Engineer: The target is a bacterial lipoprotein: MDDRVGAHMDDALAFVPSGANLLEAVRGELNGDGIEYQLLVIDQPTPEGLVPGQHGPNRVLLLLRGDGRGRWQLAARNDKLVPCSTRGGLAGDPFAYAMVEEGTFSVITNGGSRERWSSTYRFRYAPADKACWVDGVRRKVVDIETEATNIRDYSVAELGRVRFEDFDPSSVAEVSLP

The starting minibinder is: MEEEFEEVDLEELGIEEDEILEVVIRIYKDGVVNVKVKDVKAEELEELVEEYEGEEEYPIEIFFLHNIQKFPLKYLKK

Predicted complex (target, then binder):
């Protein structure tokens, strides 16, 4: 008898709005105190007939915190970080993956055609604030024909003190090939 | 259909044996994907896939990234 499925999955699905789809749920610890977190990436319904390159609603990211009793509580929400499925160019859906490592979680987005871009957005949990703050951004661009590459890392000093729920990727400069 | 496996020809991609690749492993258990990311030498990719193939009871997807492009190594449905 494996009880690992059902209870937590059902609880997390309660946070997915009617008509929306769960793209990814990533689980892990952020504080080393045994409290588990889960990041949900939720695809919102799009207007009929949306074509590549057109804007639709951004994905919704929900950070859930375990309550110690096998239930999830909403800790934070962001609807600016991950574009809708049509915004990644020939690479397809711009959402690549998310991950939770000790103390942080990251969201990776990709896109482009001949010039491929990738952005990694990292957030760190601060126990004193009970909040996650931007911890770093990496932007990478590659010409897939020539392999010319440019990579820029943006530190907290450059990004400022920004909460996960307030973070907008448009606030971070793009990176171009030389 | 328990698995679909695409062979990846590293020589055709210009990838050297000692090149470090970012490998993403997605494990679907308890209705939740657990994602691991590892830096792995290209020559060790086959060993990595075989390790997960032999040990994981849950569905997995493994791919690596090269020039921001995904190259699937393994899809295992169960």
């Amino acid at each position: 008898m494996d009880d690992r499925v059902g209870a937590h999955m059902d609880d997390a699905l309660a946070f997915v709005p009617s008509g929306a789809n769960l793209l990814e749920a990533v689980r892990g610890e952020l504080n080393g105190d045994g409290i588990e977190y889960q990041l949900l990436v939720i695809d919102q319904p799009t207007p009929e007939g949306l074509v590549p390159g057109q804007h639709g609603p951004n994905r919704v990211l929900l950070l859930l915190r375990g309550d110690g009793r096998g239930r999830w509580q909403l800790a934070a929400r962001n609807d600016k970080l991950v574009p809708c499925s049509t915004r990644g160019g020939l690479a397809g859906d711009p959402f690549a993956y998310a991950m939770v490592e000790e103390g942080t979680f990251s969201v990776i987005t990709n896109g482009g055609s001949r010039e491929r871009w990738s952005s990694t957005y990292r957030f760190r949990y601060a126990p004193a604030d009970k909040a996650c703050w931007v911890d770093g951004v990496r932007r990478k661009v590659v010409d897939i024909e020539t392999e010319a590459t440019n990579i820029r890392d943006y530190s907290v000093a450059e990004l400022g003190r920004v909460r996960f729920e307030d973070f907008d990727p448009s606030s971070v400069a793009e990176v171009s090939l030389p | 259909m328990e698995e679909e496996f695409e062979e990846v020809d590293l020589e055709e991609l210009g990838i050297e044996e000692d090149e470090i690749l970012e490998v993403v492993i997605r494990i679907y258990k308890d209705g939740v994907v657990n994602v691991k990311v590892k830096d792995v030498k290209a020559e060790e990719l086959e060993e990595l896939v075989e390790e997960y193939e032999g040990e994981e009871e849950y569905p997995i997807e493994i791919f690596f990234l090269h020039n921001i492009q995904k190259f699937p190594l393994k899809y295992l449905k169960k």

Analyst: All structures and outcomes here are computed predictions about the interface, not measurements.

Engineer: Binder leucine 65 to glutamate, where the leucine only grazes target Tyr97: keep or toss?

Analyst: Either. Predicted binding is about the same, so the starting design remains our template, the best so far. Glu65 packs against and hydrogen-bonds to target Tyr97, but the binder shifts and its Glu22 loses a hydrogen bond to that tyrosine. The changes may cancel.

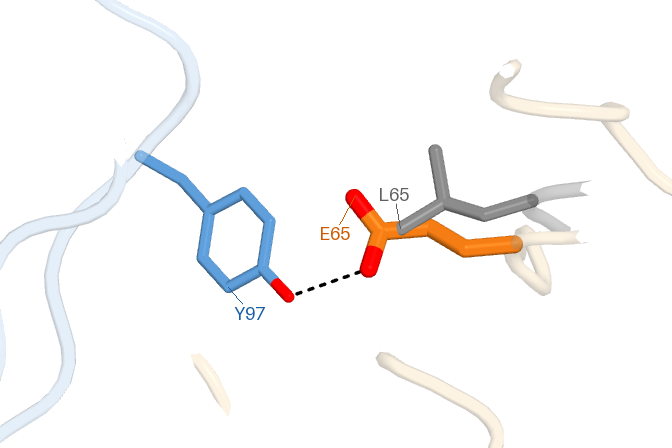
Leucine 65 to glutamate beside target Tyr97, with the old side chain gray, the new one orange and target residues blue. Dashes in these pictures mark polar contacts in a single prediction; the description keeps to bonds found in a majority of the models.

Engineer: Quick sanity check on glutamate 22 to valine, arginine 26 to glutamine, histidine 66 to phenylalanine and isoleucine 68 to phenylalanine. On the target, the originals respectively hydrogen-bond to Tyr97, form a salt bridge with Glu24, brush Glu147 and nestle around Trp117. Gain, loss, or wash?

Analyst: A large predicted loss. No reliable pose emerges. Removing two polar anchors may contribute, but no single substitution can be blamed.

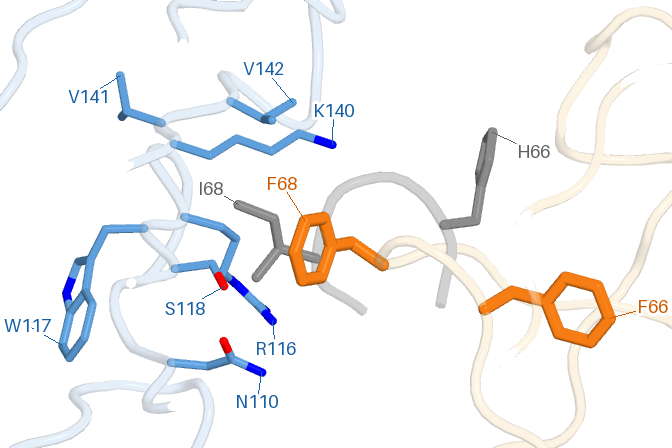
Isoleucine 68 and histidine 66 to phenylalanine, overlaid on the template pose near target Arg116, Trp117 and Val142.

Engineer: Assess whether glutamate 22 to isoleucine, replacing a hydrogen-bond partner of target Tyr97, damages binding.

Analyst: It does; predicted binding suffers badly. The binder cannot be placed confidently. Isoleucine's side chain cannot accept a hydrogen bond, which suggests that this polar contact matters.

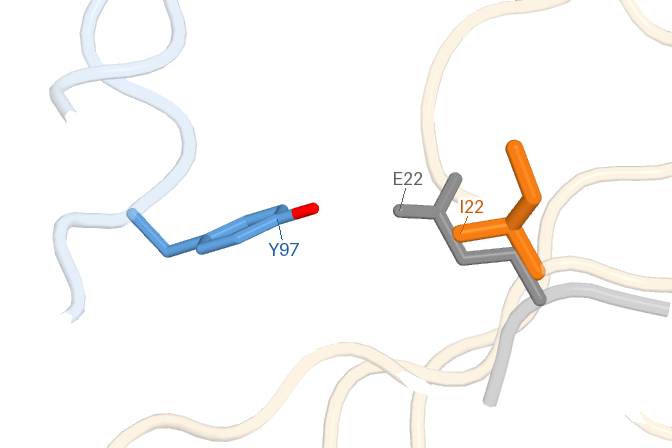
Glutamate 22 to isoleucine, overlaid on the template pose beside target Tyr97.

Engineer: Take aspartate 30 to asparagine, valine 33 to phenylalanine, valine 35 to glutamine and tyrosine 58 to phenylalanine. Asp30 has no steady contact, Val33 meets target Glu24 and Ala25, Val35 skims the surface around target Tyr97, and Tyr58 hydrogen-bonds to target Arg4. Keep or toss?

Analyst: Toss; predicted binding worsens. The pose is too uncertain for contacts to explain why.

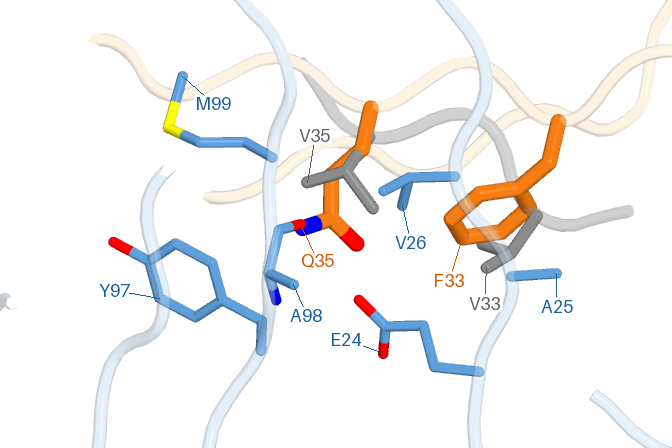
Valine 33 to phenylalanine and valine 35 to glutamine near target Glu24, Ala25 and Tyr97.

Engineer: Asparagine 67 to histidine changes a loop residue that rests on target Val142 and hydrogen-bonds to target Glu147. Gain, loss, or wash?

Analyst: A large predicted loss, with no dependable pose. The bulkier ring may not fit this loop as it currently sits.

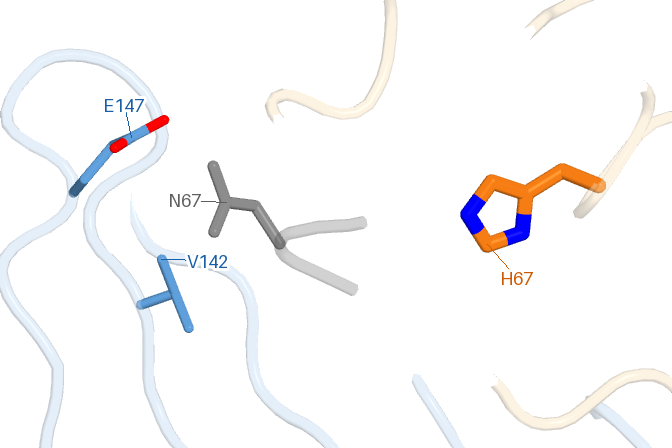
Asparagine 67 to histidine, overlaid on the template pose near target Val142 and Glu147.

Engineer: Consider valine 24 to methionine, valine 33 to arginine, valine 35 to leucine and asparagine 67 to tyrosine. Val24 leans on target Tyr97, which Val35 brushes; Val33 pairs backbones with target Ala25, and Asn67 bonds to target Glu147. Does this damage binding?

Analyst: It does; modelled binding suffers greatly. Without a trustworthy pose, the cause stays unresolved, though enlarging four side chains could crowd the interface.

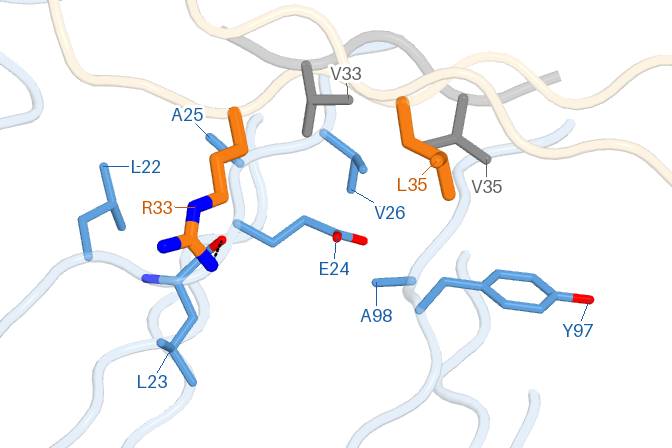
Valine 33 to arginine and valine 35 to leucine near target Glu24, Ala25 and Tyr97.

Engineer: Valine 33 to histidine, where the valine lies against target Glu24 and shares a backbone hydrogen bond with target Ala25: keep or toss?

Analyst: Keep; predicted binding improves, and this becomes the template. His33 makes the same contacts, so they don't explain the gain. A polar ring may simply suit the acidic neighbor.

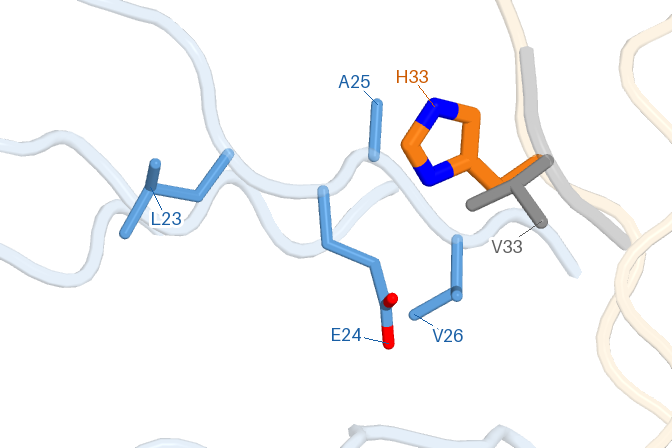
Valine 33 to histidine beside target Leu23, Glu24, Ala25 and Val26.

Engineer: Quick check on leucine 65 to phenylalanine. The leucine now lightly touches target Tyr97 and Asn110. Gain, loss, or wash?

Analyst: A predicted gain, carried into the template. Phe65 packs against target Tyr97, and binder Val35 settles onto target Met99. An aromatic ring probably covers the tyrosine better than leucine, without the burial cost of glutamate's charge.

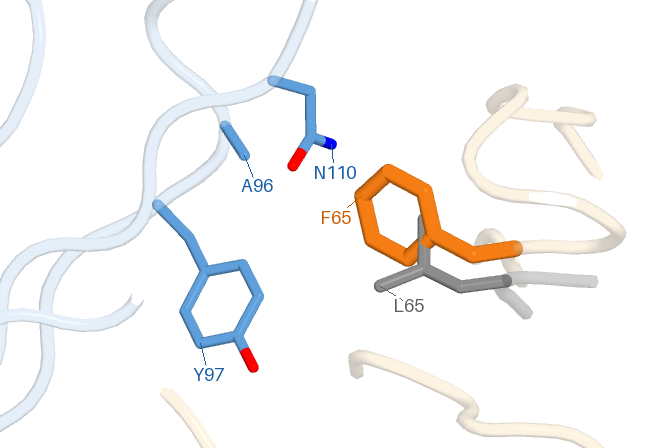
Leucine 65 to phenylalanine near target Ala96, Tyr97 and Asn110.

Engineer: Assess glutamate 22 to aspartate, histidine 33 to valine, leucine 45 to phenylalanine and phenylalanine 65 to proline. Glu22 and Phe65 engage target Tyr97, His33 now hydrogen-bonds to target Glu24 and Ala25, and helical Leu45 has no stable contact. Is binding damaged?

Analyst: It is; predicted binding falls sharply, leaving no credible pose. Both earlier gains are removed, aspartate has less reach, and proline can disrupt a strand, but their effects cannot be separated.

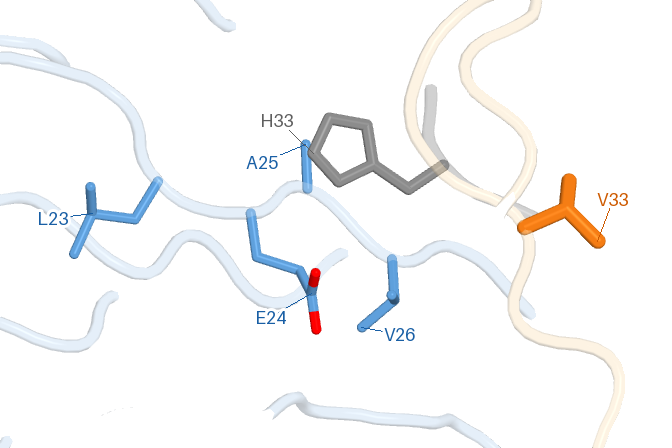
Histidine 33 to valine, overlaid on the template pose near target Glu24 and Ala25.

Engineer: Valine 37 to methionine, in a loop touching target Tyr97 and Met99: keep or toss?

Analyst: Keep; computed binding improves, and Met37 joins the template. It touches the same partners, so perhaps its longer, flexible side chain fits them more closely.

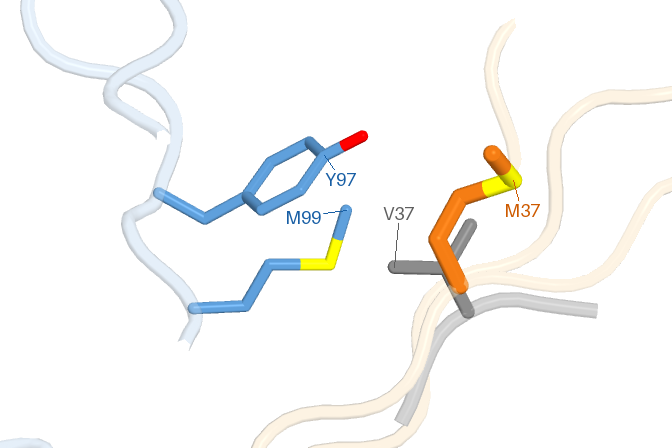
Valine 37 to methionine beside target Tyr97 and Met99.

Engineer: Now asparagine 67 to tyrosine alone. The asparagine contacts target Val142 and hydrogen-bonds to target Glu147. Gain, loss, or wash?

Analyst: A large predicted loss. Tyr67 touches both residues but drops the hydrogen bond. The binder moves, and its His33 loses target Glu24. With these neighbors, the ring seems to force a costly rearrangement.

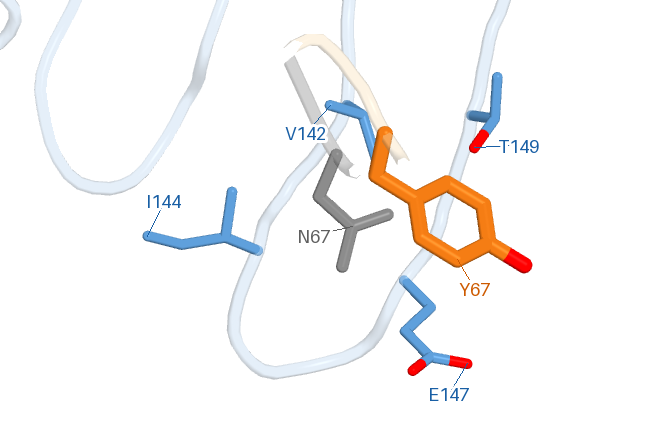
Asparagine 67 to tyrosine near target Val142, Ile144 and Glu147.

Engineer: Assess glutamate 43 to lysine, asparagine 67 to tyrosine, isoleucine 68 to methionine and glutamine 69 to arginine. Helical Glu43 has no steady contact, Asn67 bonds to target Glu147, Ile68 sits in the patch around target Trp117, and Gln69 touches target Arg116. Is binding damaged?

Analyst: It isn't; predicted binding improves, and all four enter the template. Tyr67 rests on target Val142 and Ile144, and its backbone hydrogen-bonds to target Arg116. Met68 keeps the patch and adds a bond from its backbone to target Asn110. Arg69 meets target Ala91, while Lys43 makes no lasting contact.

The pose shifts too, pairing the backbone of binder Val32 with target Ala25. Flexible methionine may help accommodate the tyrosine, but the credit belongs to the combination.

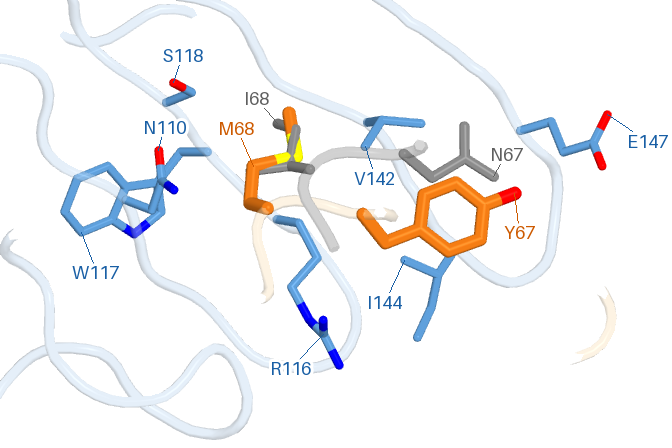
Isoleucine 68 to methionine and asparagine 67 to tyrosine near target Asn110, Arg116, Trp117 and Val142.

Engineer: Arginine 69 to leucine, where the arginine lies against target Ala91: keep or toss?

Analyst: Toss; predicted binding worsens greatly, and the placement becomes unreliable. Arginine's length or charge may matter, though its contact with alanine hardly explains so large an effect.

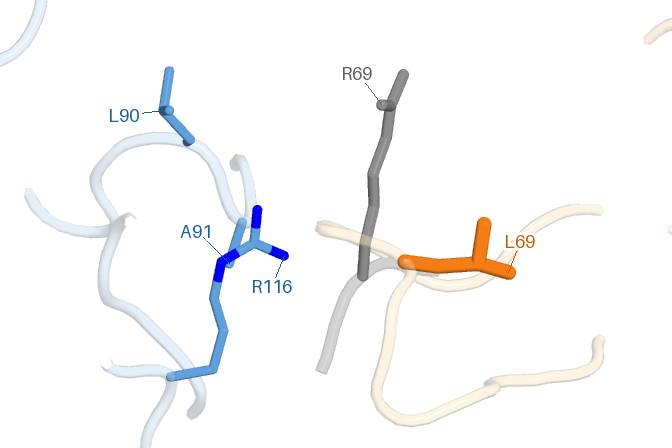
Arginine 69 to leucine, overlaid on the template pose near target Leu90, Ala91 and Arg116.

Engineer: Quick check on lysine 36 to tyrosine, a strand position touching target Met99: gain, loss, or wash?

Analyst: A predicted wash, so the template stays. Tyr36 finds no steady partner. As the pose shifts, binder His33 regains target Glu24 while binder Val32 loses target Ala25, plausibly an even trade.

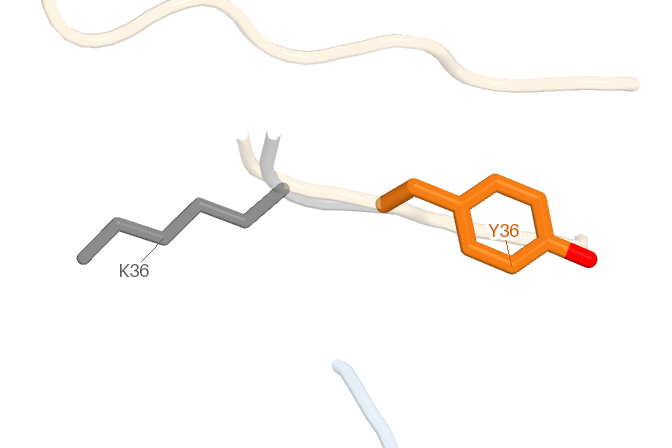
Lysine 36 to tyrosine, with the old binder overlaid on the new pose and no target residue close enough to draw.

Engineer: Assess whether valine 32 to proline damages binding. The valine's backbone hydrogen-bonds to those of target Ala25 and Arg27.

Analyst: It does; predicted binding suffers. Pro32 touches target Met9, Ala25, Arg27 and Gln38, but the backbone bonds vanish and the binder shifts. Proline lacks an amide hydrogen, which probably breaks the strand pairing.

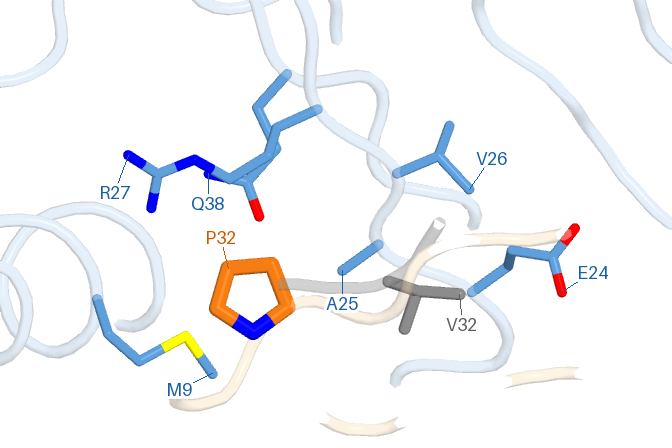
Valine 32 to proline near target Met9, Ala25, Arg27 and Gln38.

Engineer: Take arginine 26 to lysine, phenylalanine 63 to serine, methionine 68 to tyrosine and arginine 69 to aspartate. On the target, the originals respectively meet Glu24, Tyr97, the Trp117 patch and Ala91. Keep or toss?

Analyst: Toss; predicted binding is far worse. Lys26 keeps the salt bridge to target Glu24, and Asp69 forms one with target Arg116. However, Ser63 loses target Tyr97, Tyr68 occupies the patch without the backbone bond to target Asn110, and binder Val32 loses its strand pairing. Together, these losses probably outweigh the new salt bridge.

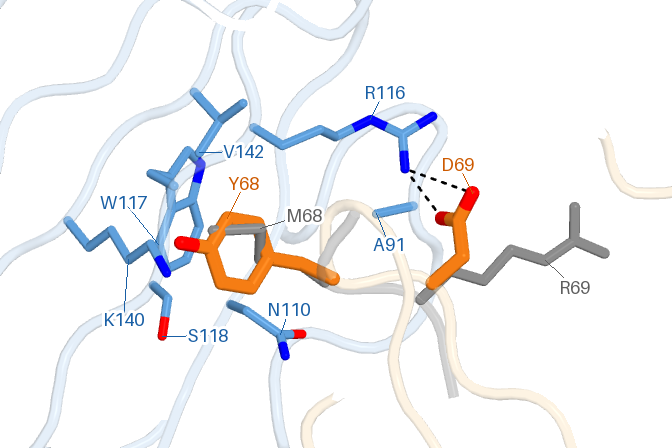
Methionine 68 to tyrosine and arginine 69 to aspartate near target Ala91, Asn110, Arg116 and Trp117.

Engineer: Which design is best overall?

Analyst: The template carrying His33, Met37, Lys43, Phe65, Tyr67, Met68 and Arg69, which is predicted to bind far better than the start: MEEEFEEVDLEELGIEEDEILEVVIRIYKDGVHNVKMKDVKAKELEELVEEYEGEEEYPIEIFFFHYMRKFPLKYLKK

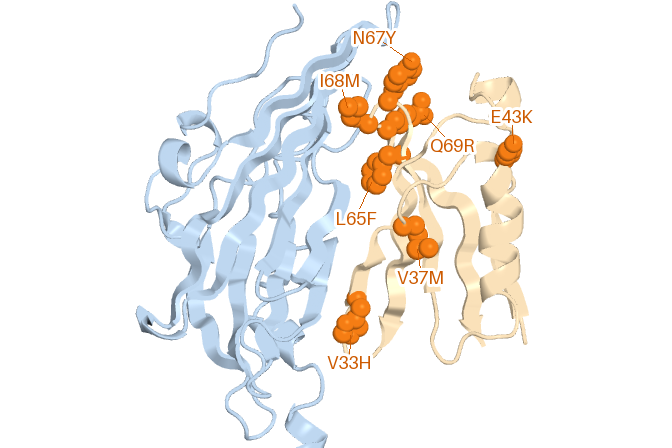
The final complex, with the target pale blue, the binder pale orange and side chains that differ from the start as orange spheres.

Engineer: What does this target want from a binder?

Analyst: The predictions favor engaging three areas. Target Tyr97 takes a hydrogen bond from binder Glu22, with hydrophobic and aromatic packing from binder Val24, Phe63 and Phe65. Methionine is favored at binder position 37, although it is not among the final steady contacts.

The target strand from Glu24 to Arg27 favors backbone pairing with binder Val32, histidine at binder position 33, and a positive partner for its glutamate, supplied by binder Arg26.

The target surface spanning Asn110, Arg116, Trp117, Val142 and Ile144 favors the binder's aromatic Tyr67 and flexible Met68, introduced together with Arg69, which reaches target Ala91.

In the binder, the predictions argue against proline at 32, isoleucine at 22, leucine at 69, and histidine or tyrosine at 67 without accompanying changes. They also favor judging the whole interface, since a new contact can come at the cost of others elsewhere.